# Mutating a minibinder against a HigA antitoxin

The target is a HigA family addiction module antitoxin from Xanthocytophaga.

Target sequence: MQKMTIHPGLIIKSYLTQGQISSSFAAQKMGMHASQFCDILNGKRDLNSRVALLLEQEFGYSARELMHLQAEYDLEKERSLLTKQGLLP

Starting binder: QHLSRTEHILLRLQLRNMRAAARFKYERGAEELAAAAGAGAESEASRRELEQLKIRKDIVDRLVEVALAAIEEEEEEEEEEEEEEQ

Computed backbone of the complex, before any changes:
């Protein structure tokens, strides 16, 4: 099984760059602070359901699919930590 | 040769991004043209460029719609195969 554990914010960052959309402009359209949005795009903050719904509304990405990717990222990250602690194999 | 659920999600997400990018580029161009017209600075070259962006947006919209429908059909076939393999 191939695991792609990329934070969905990094994917959105790449997409905004491809479309020549600045992160500050996107944050303004979404009605959120640019610093919070940038933290999400850089993988420093979780992409939560509120942000996923705003991305869907403003850019047409599927909020459900974004939340799936965030959940996969969270599980792989936590699985790795628990394995290092000896609580998982 | 079935794609995983995650691979289908990534494929659909890329398609939606292609559509979003084309729509955004057209919308930004339309806003710029409207602002230029209000300031008396509208040009024929800007109008032609906007028409080309609209054509591209419409083509991308249609291609993405067809591709998303094809992915949905593929997923339905995979579900039927899984049910038969019980």
């Amino acid at each position: 099984m191939q695991k792609m554990t990329i934070h969905p914010g990094l994917i959105i960052k790449s997409y905004l760059t491809q479309g020549q959309i600045s992160s500050s402009f996107a944050a303004q359209k979404m009605g959120m602070h640019a610093s919070q949005f940038c933290d999400i795009l850089n993988g420093k903050r979780d992409l939560n359901s509120r942000v996923a719904l705003l991305l869907e509304q403003e850019f047409g990405y599927s909020a459900r699919e974004l939340m799936h990717l965030q959940a996969e990222y969270d599980l792989e990250k936590e699985r790795s930590l628990l394995t290092k602690q000896g609580l998982l194999p | 040769q079935h794609l995983s659920r995650t691979e289908h999600i990534l494929l659909r997400l890329q398609l939606r991004n292609m559509r979003a990018a084309a729509r955004f580029k057209y919308e930004r161009g339309a806003e710029e043209l409207a602002a230029a017209a209000g300031a008396g600075a509208e040009s024929e070259a800007s109008r032609r460029e906007l028409e080309q962006l609209k054509i591209r947006k419409d083509i991308v919209d249609r291609l993405v719609e067809v591709a998303l429908a094809a992915i949905e059909e593929e997923e339905e076939e995979e579900e039927e195969e899984e049910e038969e393999e019980q």

All structures and outcomes here are computed, not measured, and each effect comes from comparing predicted interfaces.

## Step 1: L10F+Q14K

Could L10F+Q14K strengthen binding to the target?

Result: No, predicted binding is far weaker. The starting binder's L10 rests against target L69, and its Q14 forms a backbone hydrogen bond with target Y15. The variant cannot be placed reliably, so whether added bulk or charge matters is unclear.

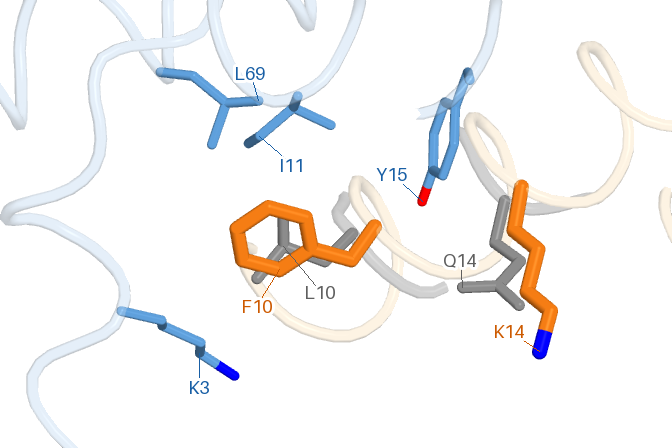
L10F+Q14K near target Y15 and L69, with old side chains gray, new ones orange and target residues blue. Each close-up shows one of several predicted models, with close polar atoms joined by dashes; the discussion ignores those that don't recur across predictions.

## Step 2: I9N+A21L

How does I9N+A21L stack up against the working design, still the starting binder?

Result: Far behind in predicted binding, with no dependable arrangement. Binder I9 lies against target E65, H68 and L69, while A21 grazes target G19. Polar asparagine may suit that patch poorly, or leucine may crowd the glycine.

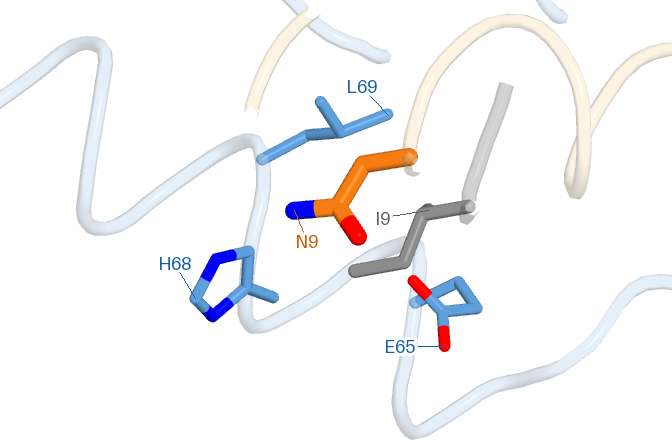
I9N near target E65, H68 and L69.

## Step 3: Q14P+A21V

Where does Q14P+A21V land relative to the working design?

Result: Above it in predicted binding, so both mutations carry forward. Binder P14 trades the hydrogen bond for packing against target Y15, and V21 settles onto target G19. Compact nonpolar side chains plausibly fit here, though neither earns the credit alone. Some contacts disappear, including binder L13's packing with target L66.

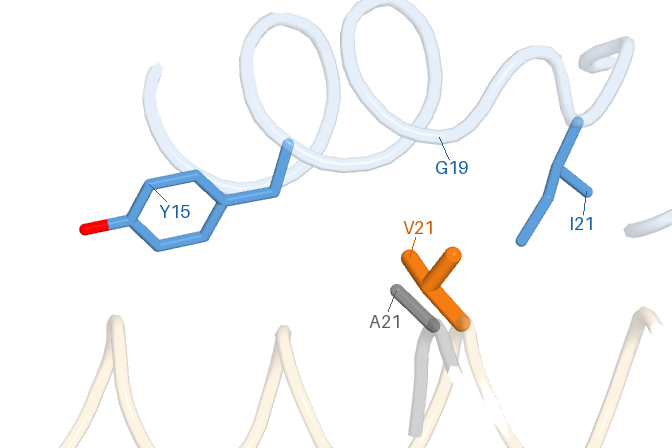
A21V near target Y15, G19 and I21.

## Step 4: L13F+P14I

Assume L13F+P14I is introduced. Is binding predicted to drop?

Result: Yes, sharply, and the complex becomes uncertain. Binder L13 brushes target I11, Y15, Y61, L66 and L69, while P14 meets target Y15. Larger side chains may not fit this hydrophobic surface.

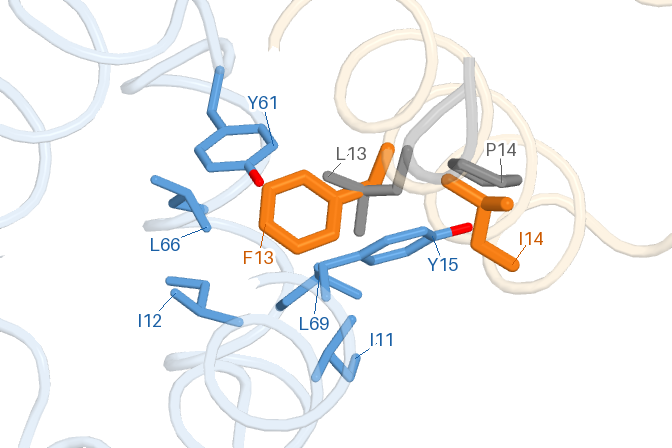
L13F+P14I near target I11, Y15 and Y61.

## Step 5: N17G+R19L

What happens to predicted affinity with N17G+R19L?

Result: It holds about steady, and neither mutation is kept. The binder gives up hydrogen bonds from N17 to target Y61 and from R19 to the target G60 backbone. New packing may compensate: binder A20, V21 and F24 reach target Y61, I21 and K29, respectively.

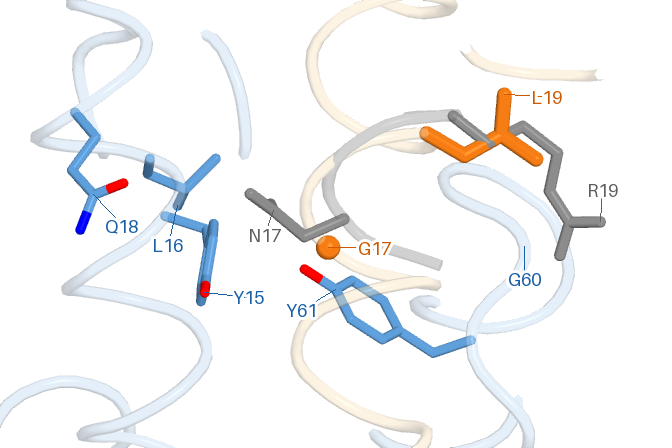
N17G+R19L near target Y15, G60 and Y61.

## Step 6: R5K+R12Q

Is R5K+R12Q predicted to be better, worse or a tie?

Result: Worse. Binder K5 rests on target H68 as arginine does. Neutral Q12 still touches target E65 but cannot keep the salt bridge, making the lost charge the likelier cause.

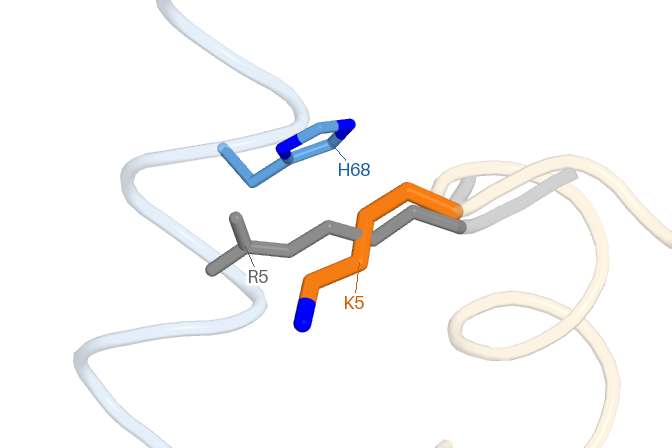
R5K beside target H68.

## Step 7: N17S

Could N17S boost binding?

Result: Yes, predicted binding improves, and S17 joins the working design. Serine keeps the hydrogen bond to target Y61 and packs against both target Y15 and Y61. Its smaller size may let the helix seat better: binder V21 gains target I21, and binder F24 exchanges target F25 for K29 and F59.

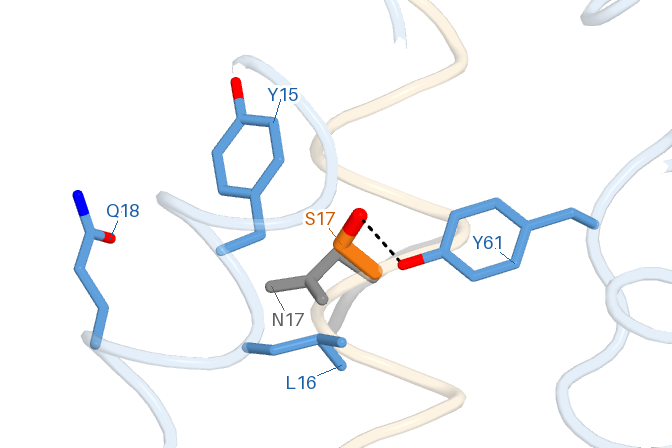
N17S near target Y15 and Y61.

## Step 8: R12H+P14G

How does R12H+P14G compare with the working design?

Result: It trails far behind in predicted binding, without a trustworthy placement. Short, mostly neutral histidine is unlikely to preserve binder R12's salt bridge to target E65. Glycine also removes the ring that meets target Y15. Either loss could matter.

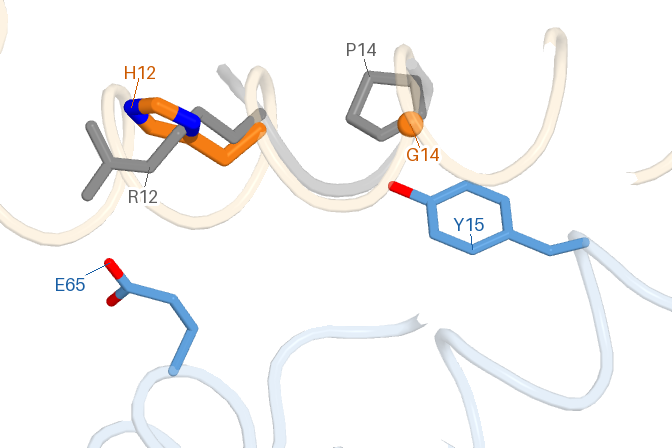
R12H+P14G near target E65 and Y15.

## Step 9: E7D+R16M

Where does E7D+R16M land on predicted binding?

Result: Far below the working design. Shorter binder D7 no longer reaches target Q2. M16 lies against target Y61 and S62 but lacks arginine's salt bridge to target E65. Farther along, binder E27 loses its salt bridge to target K29, so the disruption appears to spread.

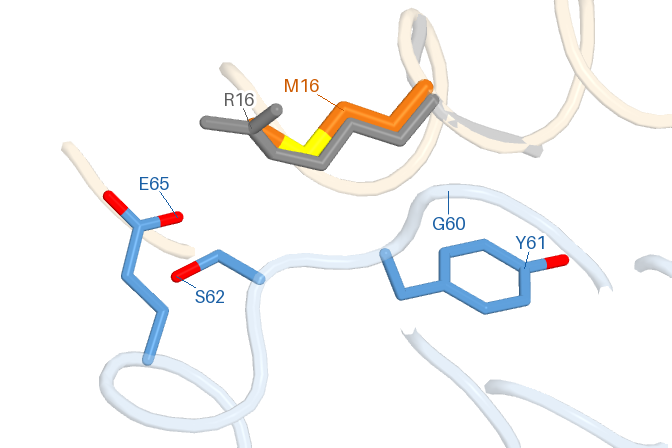
R16M near target Y61, S62 and E65.

## Step 10: A20N

Suppose A20N is made. Is binding predicted to drop?

Result: Yes, it falls. Binder N20 still meets target F59, but the binder loses S17's hydrogen bond to target Y61, L13's packing with target I11, and V21's with target I21. A larger, polar side chain against this aromatic ring may displace the helix.

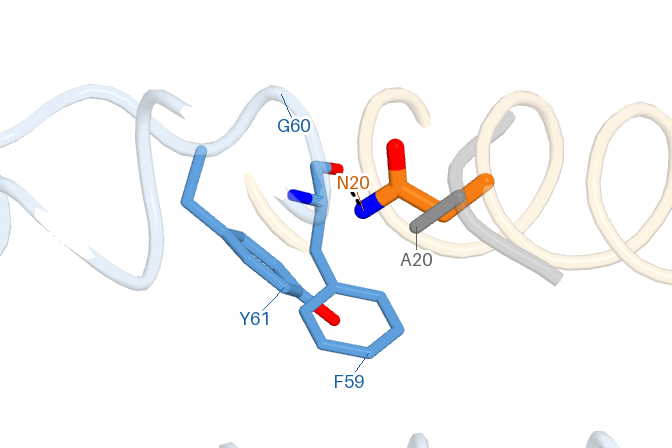
A20N near target F59, G60 and Y61.

## Step 11: L13K+F24M

How does predicted affinity change with L13K+F24M?

Result: It falls steeply, and no reliable complex emerges. Binder L13 sits against target I11 and Y61, where burying lysine's charge is probably costly. Binder F24, which meets target I21, K29 and F59, changes too, so the cause remains open.

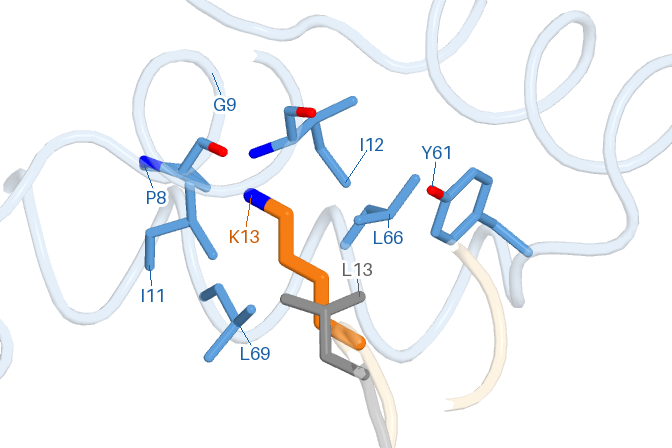
L13K near target I11 and Y61, with the variant overlaid on the earlier design's pose.

## Step 12: F24V+E78Q

Which label fits the prediction for F24V+E78Q: better, worse or tie?

Result: Better, and both mutations are kept. Binder V24 retains target I21 and F59 and swaps target K29 for F25, giving it wholly hydrophobic partners. Position 78, on the binder's second helix, has no lasting target contact before or after. Valine is therefore the likelier contributor, though it is not tested alone.

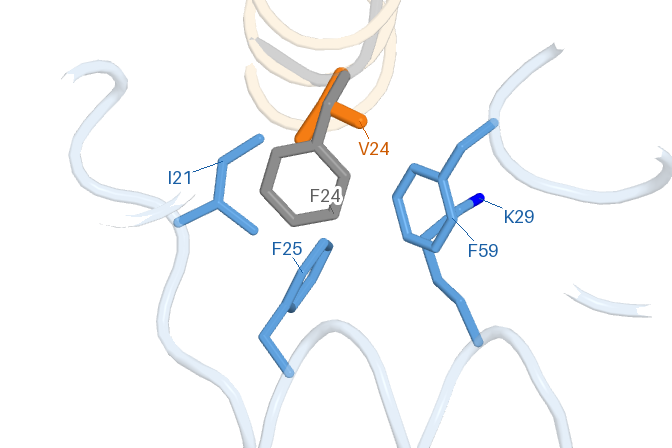
F24V near target I21, F25, K29 and F59.

## Step 13: R5K+A34R

Could R5K+A34R tighten binding?

Result: No, predicted binding stays about level, and the working design stands. Binder K5 preserves the contact with target H68, and neither A34 nor R34 engages the target. This tolerance of lysine strengthens the suspicion against R12Q in step 6.

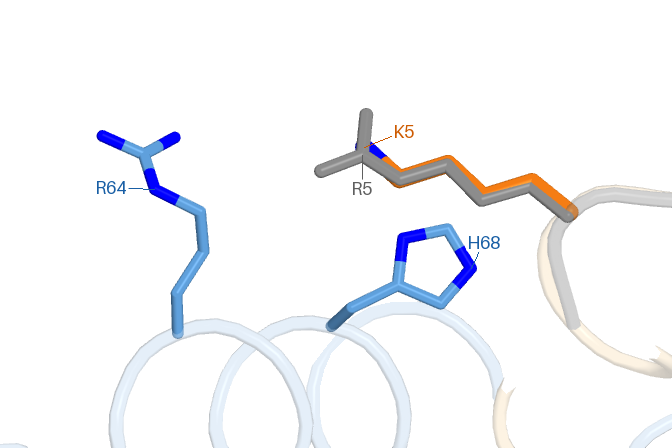
R5K near target R64 and H68.

## Step 14: T6L

How does T6L stack up against the working design?

Result: Behind it in predicted binding. Binder T6 touches target Q2 and hydrogen-bonds to target H68, whereas leucine leans on target E72 instead. Binder E7 also loses target Q2. The missing hydroxyl is a plausible cause.

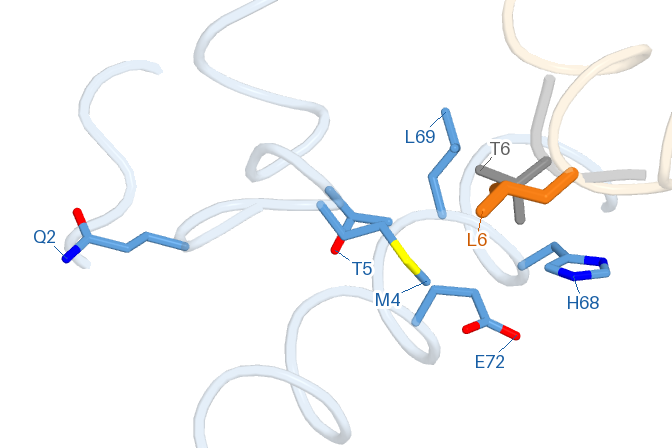
T6L near target Q2, H68 and E72.

## Step 15: T6S+E32R

Where does T6S+E32R land relative to the working design?

Result: Roughly on par in predicted binding, so it is not adopted. Binder S6 loses the packing with target Q2 but keeps the hydrogen bond to target H68, suggesting that the hydroxyl matters more than threonine's methyl. Binder position 32 makes no steady contact either way.

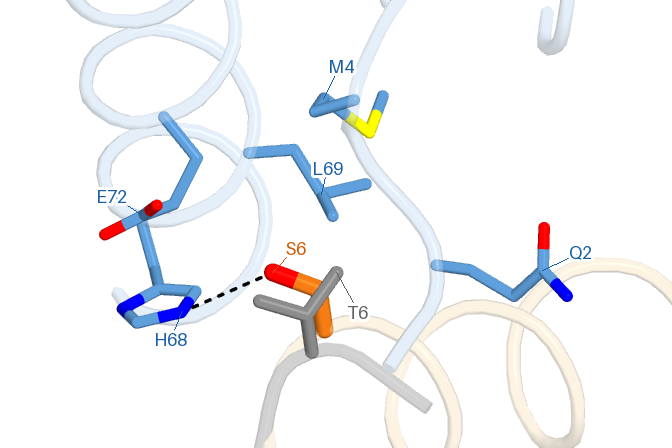
T6S near target Q2 and H68.

## Step 16: T6E+L13A

Assume T6E+L13A is introduced. Is binding predicted to drop?

Result: Yes, greatly, leaving the binder's position uncertain. Glutamate replaces the hydroxyl that bonds to target H68, and alanine may leave a gap beside target I11 and Y61. Their effects cannot be separated.

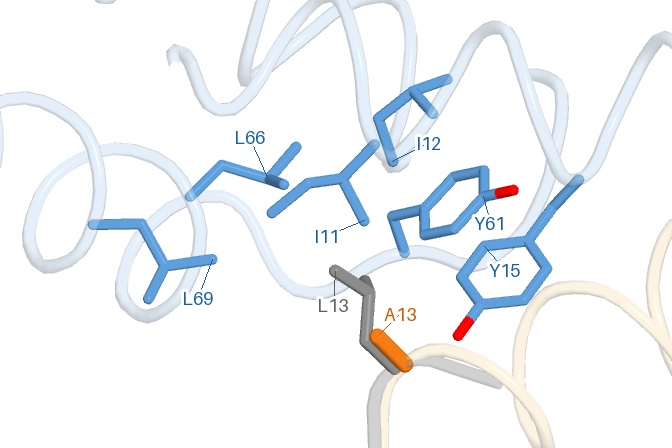
L13A near target I11 and Y61, with the variant superimposed on the earlier design's pose.

## Step 17: E7D+R19Y

What does E7D+R19Y do to predicted affinity?

Result: It falls a long way, with no convincing complex. Binder E7's contact with target Q2 and R19's hydrogen bond to the target G60 backbone are both at stake. E7D also features in step 9's large drop, while replacing R19 is tolerated in step 5. That casts suspicion on aspartate, although tyrosine's bulk could also interfere.

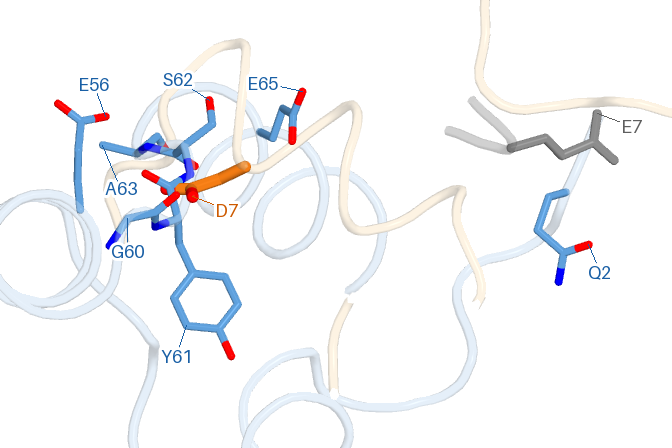
E7D near target Q2, with the variant laid over the earlier design's pose.

## What this target wants from a binder

The best design comes from step 12 and carries Q14P+N17S+A21V+F24V+E78Q. Its predicted binding is far better than the starting binder's, and its interface is modelled with confidence.

Final binder: QHLSRTEHILLRLPLRSMRAVARVKYERGAEELAAAAGAGAESEASRRELEQLKIRKDIVDRLVEVALAAIEEEEEEQEEEEEEEQ

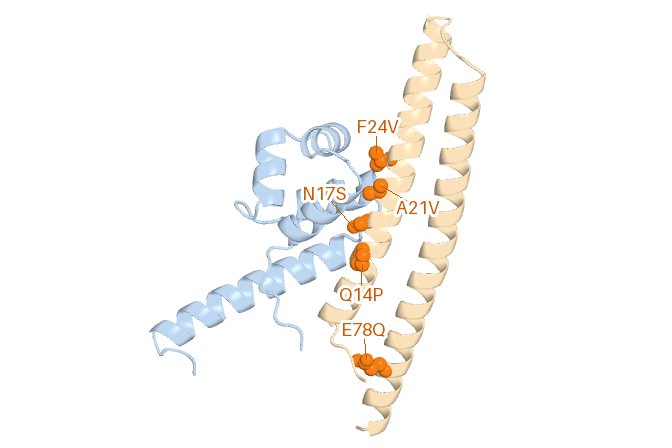
The final complex, with the target pale blue, the binder pale orange and side chains that differ from the start as orange spheres.

The binder's first helix carries the interface. Along its hydrophobic face, the predictions favor keeping I9 and L10 against target L69, and L13 against target I11 and Y61. Beyond these they favor compact side chains: P14 on target Y15, A20 on target F59, V21 on target G19 and I21, and V24 among target I21, F25 and F59.

Among polar contacts, the predictions favor small hydroxyl residues: threonine or serine at binder position 6 for target H68, and serine at 17 for target Y61. They also favor binder R12 and R16 for salt bridges with target E65, and E7 for reaching target Q2. Binder position 5 appears to accept arginine or lysine.

The predictions argue most directly against leucine at binder position 6 and asparagine at 20, each tested alone. Replacing L13, removing the arginine at 12 or 16, and shortening E7 also look unfavorable, though that evidence comes only from paired mutations.